# Edits to a minibinder against a bacterial extradiol dioxygenase

Target, a bacterial extradiol dioxygenase (possibly one domain of it): MITGVHSLIYSTRPEKDRNFLLNILKLPNVDVGNGRLIFGLPPSEISIHSSTKNNIQEIYFMCEDINHFIKEMAKLKIMCSPIKDQGWGIISKLTLPGGGKISIYQPRHARPPQMKIKTSSKKKAVSKSKNSAIHKK

Starting minibinder, 84 residues: SIAKRLLRQIFEAFEEILKKAKDPETRREAEDIIDDIADYMDSDDGFFDDDSENTIAYLEVILEKLEDMLKEVKDDDLRRRARR

Structure prediction before any mutation:
């Protein structure tokens, strides 16, 4: 039974790209030794598309508002190509600080329900219930 | 047009960077930025429309990056000339 996906992005300037994920996207992370970070991602999905060839995988980041995302990137001098509406999403290609590219899009498609993973009960924290009726009297 | 003006400024900054930069890394960075534009313009969908806020933002970011790079190149050039 699978429990997640571990994606790889290869970079010629990995420190710059890690900094982008860390300080600009502000992704949660863990250091697995000597500054090698693994980043957590928001909920994700996979789809299968027709092709004449196997063994092609791509990573697309998603956002709620592509125009807002592009404006925030522009303030930081990060290049995002002009948007294209592909029907299923409004897409731009972002140039990572390390020089590579990754696609960002605002989905226009329905998204699947999140997979429920059996959890250890110890660490499933609902915030401690707070008395919601604090009355001044 | 605004897009044509920005493109002219972009290529002027690029040409000056190539003329004055001595560092091969700086030249490659500038070339990579121009290649991004060239790749977009070579596509059938590649067209800059002045009415597109995203198109203007794209070109403005590119110009800002090249202008920052050119400033550093000019500062380095002045320091080299002052030492002679």
């Amino acid at each position: 039974m699978i429990t997640g996906v571990h994606s790889l992005i290869y970079s010629t300037r990995p420190e710059k790209d890690r900094n982008f994920l860390l300080n600009i996207l502000k992704l949660p992370n863990v250091d697995v030794g000597n500054g090698r970070l693994i980043f957590g991602l928001p909920p994700s999905e996979i789809s299968i598309h027709s092709s004449t060839k196997n063994n092609i995988q791509e990573i697309y980041f998603m956002c709620e508002d592509i125009n807002h995302f592009i404006k925030e990137m522009a303030k930081l001098k990060i290049m995002c190509s002009p948007i294209k509406d592909q029907g299923w999403g409004i897409i731009s290609k972002l140039t990572l600080p390390g020089g590579g590219k990754i696609s960002i899009y605002q989905p226009r498609h329905a998204r699947p329900p999140q997979m429920k993973i059996k959890t250890s009960s110890k660490k499933k924290a609902v915030s401690k219930s707070k008395n919601s009726a604090i009355h001044k009297k | 047009s605004i897009a044509k003006r920005l493109l002219r400024q972009i290529f002027e900054a690029f040409e000056e960077i190539l003329k004055k930069a001595k560092d091969p890394e700086t030249r490659r960075e500038a070339e990579d930025i121009i290649d991004d534009i060239a790749d977009y313009m070579d596509s059938d969908d590649g067209f800059f429309d002045d009415d597109s806020e995203n198109t203007i933002a794209y070109l403005e970011v590119i110009l800002e990056k090249l202008e920052d790079m050119l400033k550093e190149v000019k500062d380095d050039d002045l320091r080299r000339r002052a030492r002679r």

The site centred on a target loop running from K77 to K84, with hydrophobic M79 and P82 between those lysines. Nearby were the target's helical A74 and strand residues T95 and K101. The binder met this surface with its second and third helices and the connecting loop. All structures and binding effects described here were computed, not measured.

## N54K+Y58R

Given N54K+Y58R, the binder was predicted to bind far worse. In its third helix, N54 had hydrogen-bonded to target N67 and touched P82 and I83, while Y58 lay against target C80, S81 and P82. The mutant had no reliable pose. Added positive charge may have suited this lysine-flanked loop poorly.

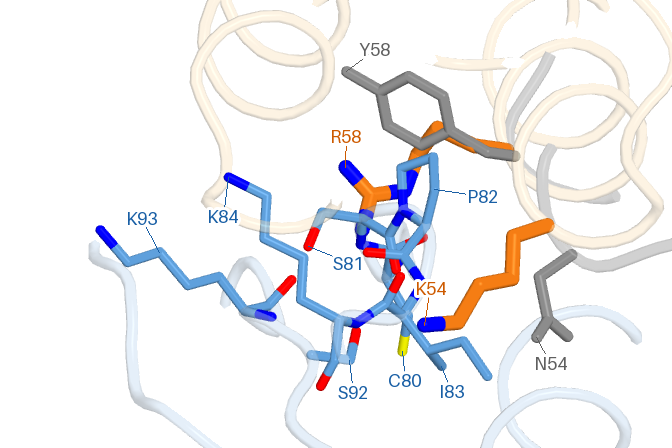
N54K+Y58R laid onto the earlier pose near target C80 to K84, with old side chains gray, new ones orange and target residues blue. Dashes in these pictures mark polar contacts in a single prediction; only those that persist from model to model count as bonds in the text.

## E29R+D45N

Our model estimated that E29R+D45N diminished binding. E29, in the binder's second helix, had no steady contact, whereas D45, in its loop, formed a salt bridge with target K84. Both edits removed negative charge, plausibly a drawback against a basic site, and the mutant could not be placed confidently.

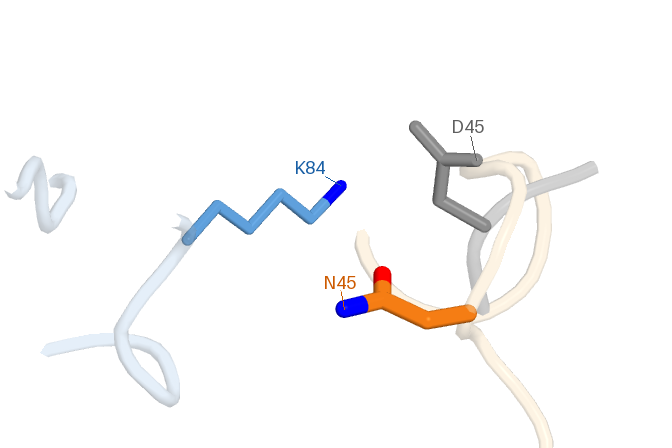
D45N beside target K84.

## E29S+Y58F

Once E29S+Y58F was introduced, the predicted interaction weakened greatly. The binder lost an acid with no steady partner and the hydroxyl of the ring lying along target C80 to P82. No dependable pose emerged, and this mutant could not separate the two effects.

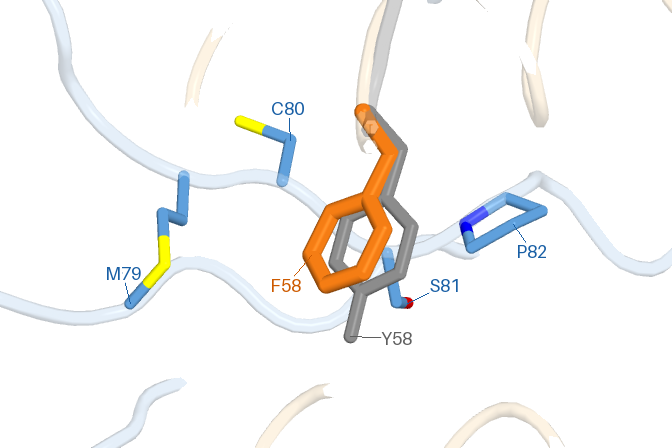
Y58F laid onto the earlier pose, with target M79 to P82.

## D45W+N54M

With D45W+N54M, the running best remained the better predicted binder. Larger hydrophobic side chains replaced the binder's polar partners for target K84 and N67. Neither suited the former salt bridge or hydrogen bond, and the mutant's placement was uncertain.

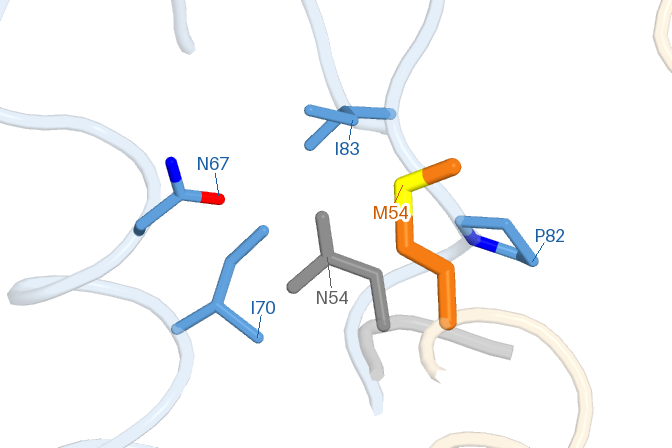
N54M among target N67, I70, P82 and I83.

## Y58F

Given Y58F alone, the binder was expected to bind far worse, and it had no trustworthy pose. Only the hydroxyl had been removed from the ring facing target C80 to P82. That group therefore appeared important, although no hydrogen bond from it was identified to explain why.

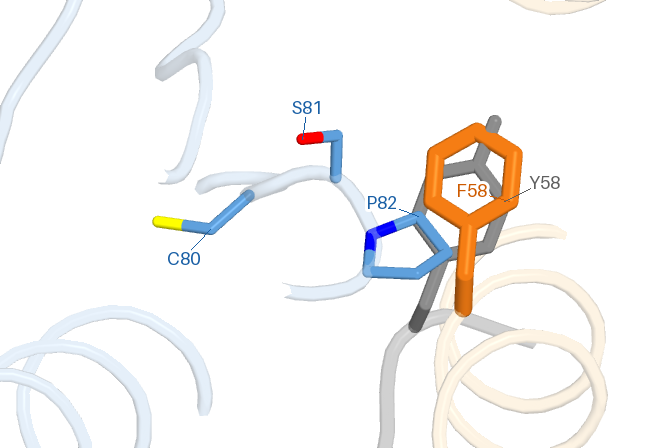
Y58F against target C80, S81 and P82.

## I62D

Our model estimated that I62D sharply diminished binding. I62, in the binder's third helix, had rested against target M79, and the mutant could not be positioned reliably. Burying a carboxylate beside methionine was probably costly, since it would shed water without gaining a charged partner.

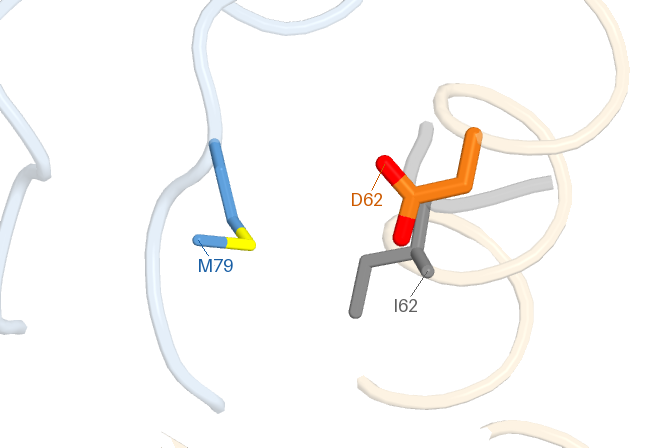
I62D beside target M79.

## D36P

Once D36P was introduced, the computed interaction weakened severely, leaving no credible pose. Binder D36 had touched target M79, hydrogen-bonded to T95 and formed a salt bridge with K101. Proline could supply neither polar interaction and may also have distorted the second helix.

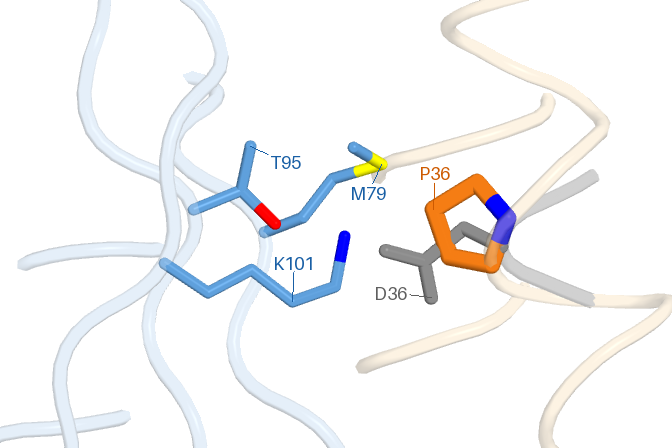
D36P laid onto the earlier pose, with target M79, T95 and K101.

## Y58F+V61A

With Y58F+V61A, the running best remained by far the better predicted binder. V61, in the binder's third helix, had contacted target A74, K77 and M79, and alanine offered less hydrophobic surface. The mutant's pose was unresolved, but Y58F alone had done the same, so V61A could not be judged.

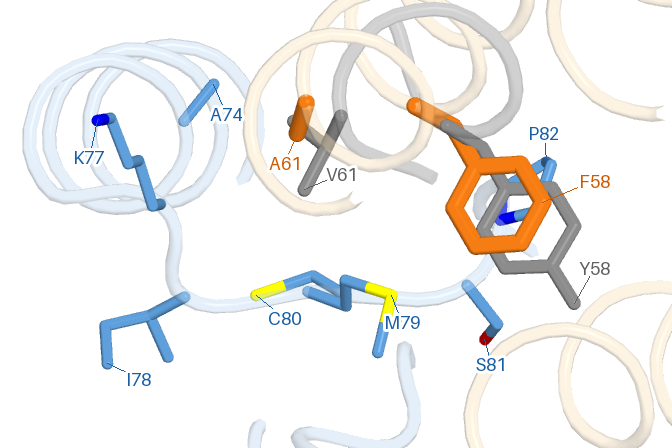
Y58F+V61A along target A74 and K77 to P82.

## D36V

Given D36V, the binder was predicted to bind far worse, with no convincing placement. Valine is less disruptive to a helix than proline but likewise cannot bond to target T95 or K101. Together, the two mutants suggested that this position needed its polar group.

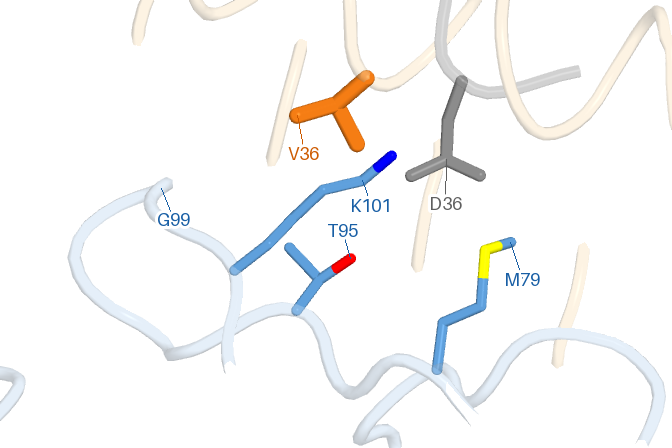
D36V near target M79, T95, G99 and K101.

## N54S

Our model estimated that N54S greatly boosted binding. Serine kept the contacts with target P82 and I83 and exchanged the hydrogen bond to N67 for one to the I83 backbone. Binder T55 also reached target P82, while binder D45 lost its salt bridge with K84. The shorter side chain may have let the helix settle more snugly against the loop. This mutant became the running best.

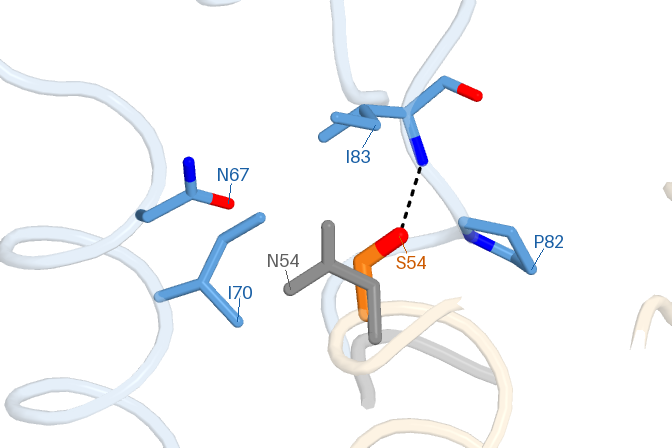
N54S among target N67, I70, P82 and I83.

## Y58W+K65D

Once Y58W+K65D was introduced, the predicted interaction weakened markedly, and no pose was reliable. Binder K65 had contacted target K77 and M79 and hydrogen-bonded to the K77 backbone. Aspartate lacked that reach and donor group, while tryptophan enlarged the ring facing target C80 to P82. Either could have been responsible.

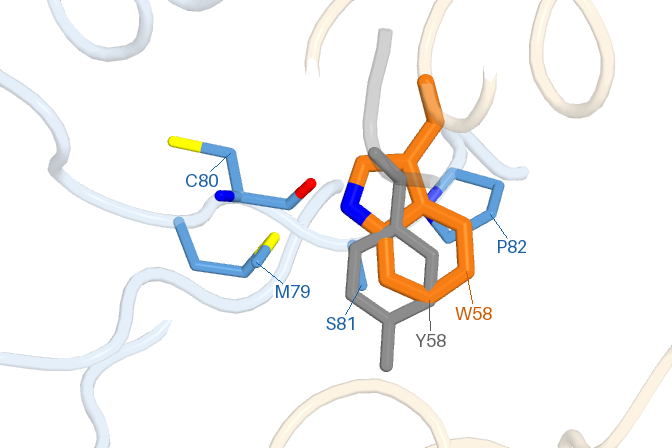
Y58W against target M79 to P82.

## V61A

With V61A alone, the running best remained much the stronger predicted binder. The mutant could not be placed with confidence. Trimming valine probably left too little side chain to cover target A74, K77 and M79.

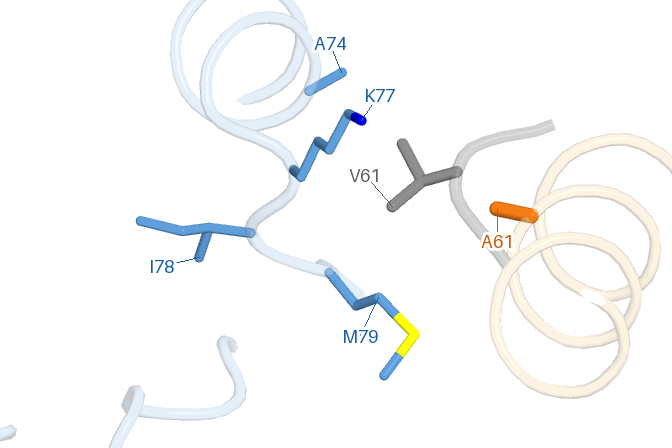
V61A beside target A74, K77, I78 and M79.

## E60S+I62A

Given E60S+I62A, the binder was expected to bind better. Position 60, in its third helix, had no steady target contact before or after, and A62 still touched target M79. Binder Y58 gained contact with M79, and binder E53 formed a salt bridge with target K71. Alanine, small but nonpolar unlike the earlier aspartate, may have made room around M79, although neither edit was tested alone. Both were carried forward with N54S as the running best.

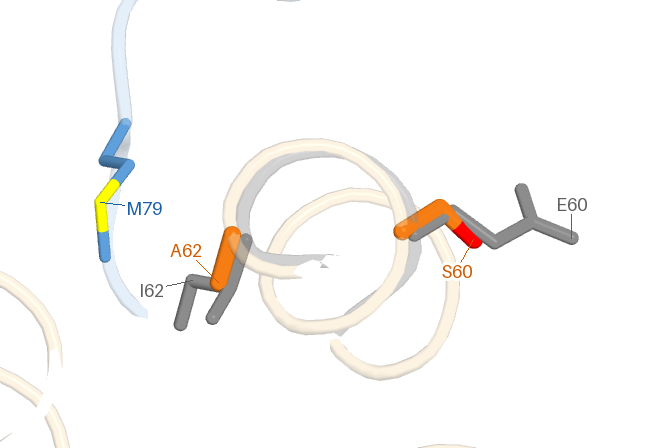
E60S+I62A, with target M79.

## Y58F

Our model estimated that Y58F sharply diminished binding in this background too. F58 retained target M79, S81 and P82 but lost C80. Binder I33, D45 and K65 lost their packing against target M79, K84 and K77, respectively. New salt bridges, from binder E25 to target K16 and binder D32 to target R13, did not compensate. The hydroxyl may have helped hold the binder in register.

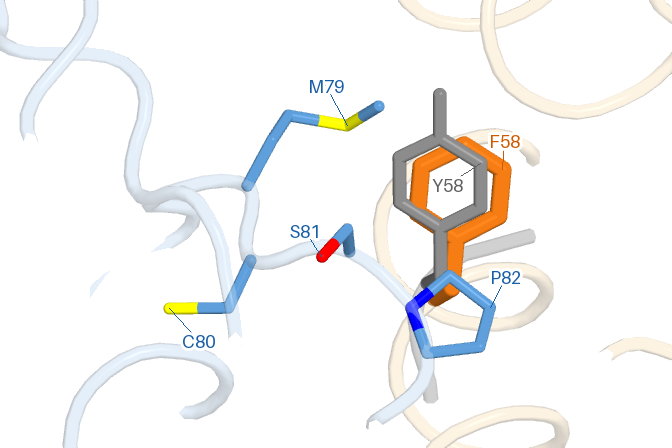
Y58F against target M79 to P82.

## V61A

Once V61A was introduced into the new running best, the computed interaction weakened. Valine had touched target A74, K77, I78 and M79, whereas alanine reached only K77 and M79. Binder K65 also lost its hydrogen bond to the target K77 backbone. Despite a regained salt bridge between binder D36 and target K101, the smaller side chain seemed to loosen the fit.

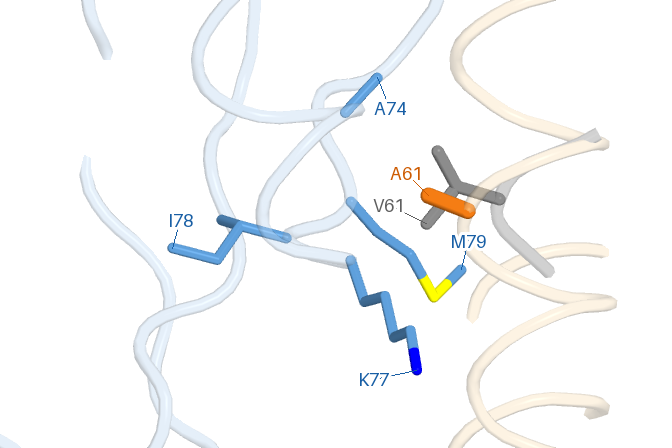
V61A beside target A74, K77, I78 and M79.

## E25D+V61A

With E25D+V61A, the running best remained the better predicted binder by a wide margin. E25, in the binder's second helix, had formed a salt bridge with target R13, which the shorter aspartate did not maintain. A61 kept target A74 this time but again lost I78, and binder K65 again lost its backbone hydrogen bond. The drop exceeded that for V61A alone, suggesting that glutamate's reach mattered.

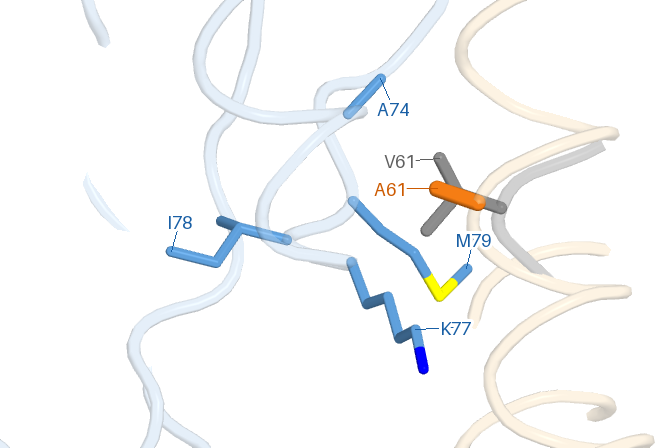
V61A, in the double mutant, beside target A74, K77, I78 and M79.

## D45P+Y58W

Given D45P+Y58W, the binder was predicted to bind far worse. W58 preserved the contacts with target M79 to P82, but P45 no longer touched target K84. Binder D36 gained a salt bridge with target K101 while losing M79 and T95, and binder F48 lost target P82. A stiffer loop or a bulkier ring could have displaced these neighbours.

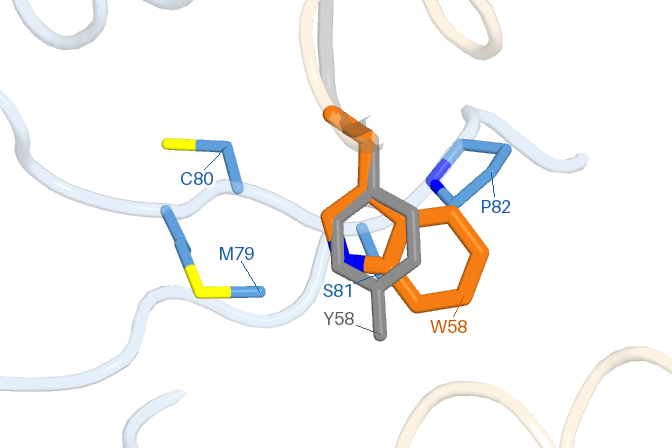
Y58W against target M79 to P82.

## The final design and what the target favored

The best design overall carried N54S+E60S+I62A. It had a confidently modelled interface and was predicted to bind far better than the start.

Final sequence: SIAKRLLRQIFEAFEEILKKAKDPETRREAEDIIDDIADYMDSDDGFFDDDSESTIAYLSVALEKLEDMLKEVKDDDLRRRARR

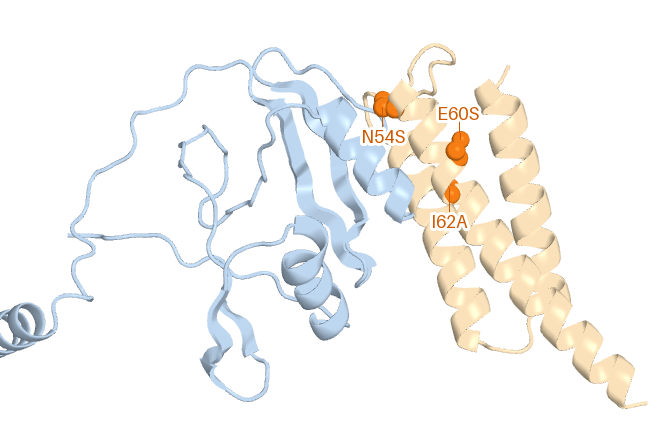
The final complex, with the target pale blue, the binder pale orange and side chains that differ from the start as orange spheres.

The predictions favored close, largely nonpolar coverage of target M79 and P82. On the binder's third helix, that meant tyrosine at 58, valine rather than alanine at 61, and a small hydrogen-bonding serine at 54 to meet the target I83 backbone. Alanine was accommodated at 62, alongside S60. Binder I33, Y40 and F48 completed the coverage.

Around this core, the favored design kept binder D36 bonded to target T95 and binder K65 to the target K77 backbone. Its acidic E25, D39, E53 and D68 paired with target R13, K101, K71 and K77, respectively, although extra salt bridges did not rescue mutants that lost core contacts.

The predictions argued against aspartate at binder position 62, proline or valine at 36, alanine at 61 and even the conservative phenylalanine at 58. Larger side chains at 54 or 58, aspartate at 25 or 65, and replacements at 29 or 45 also fared poorly, but only in combinations, so their individual costs remained uncertain.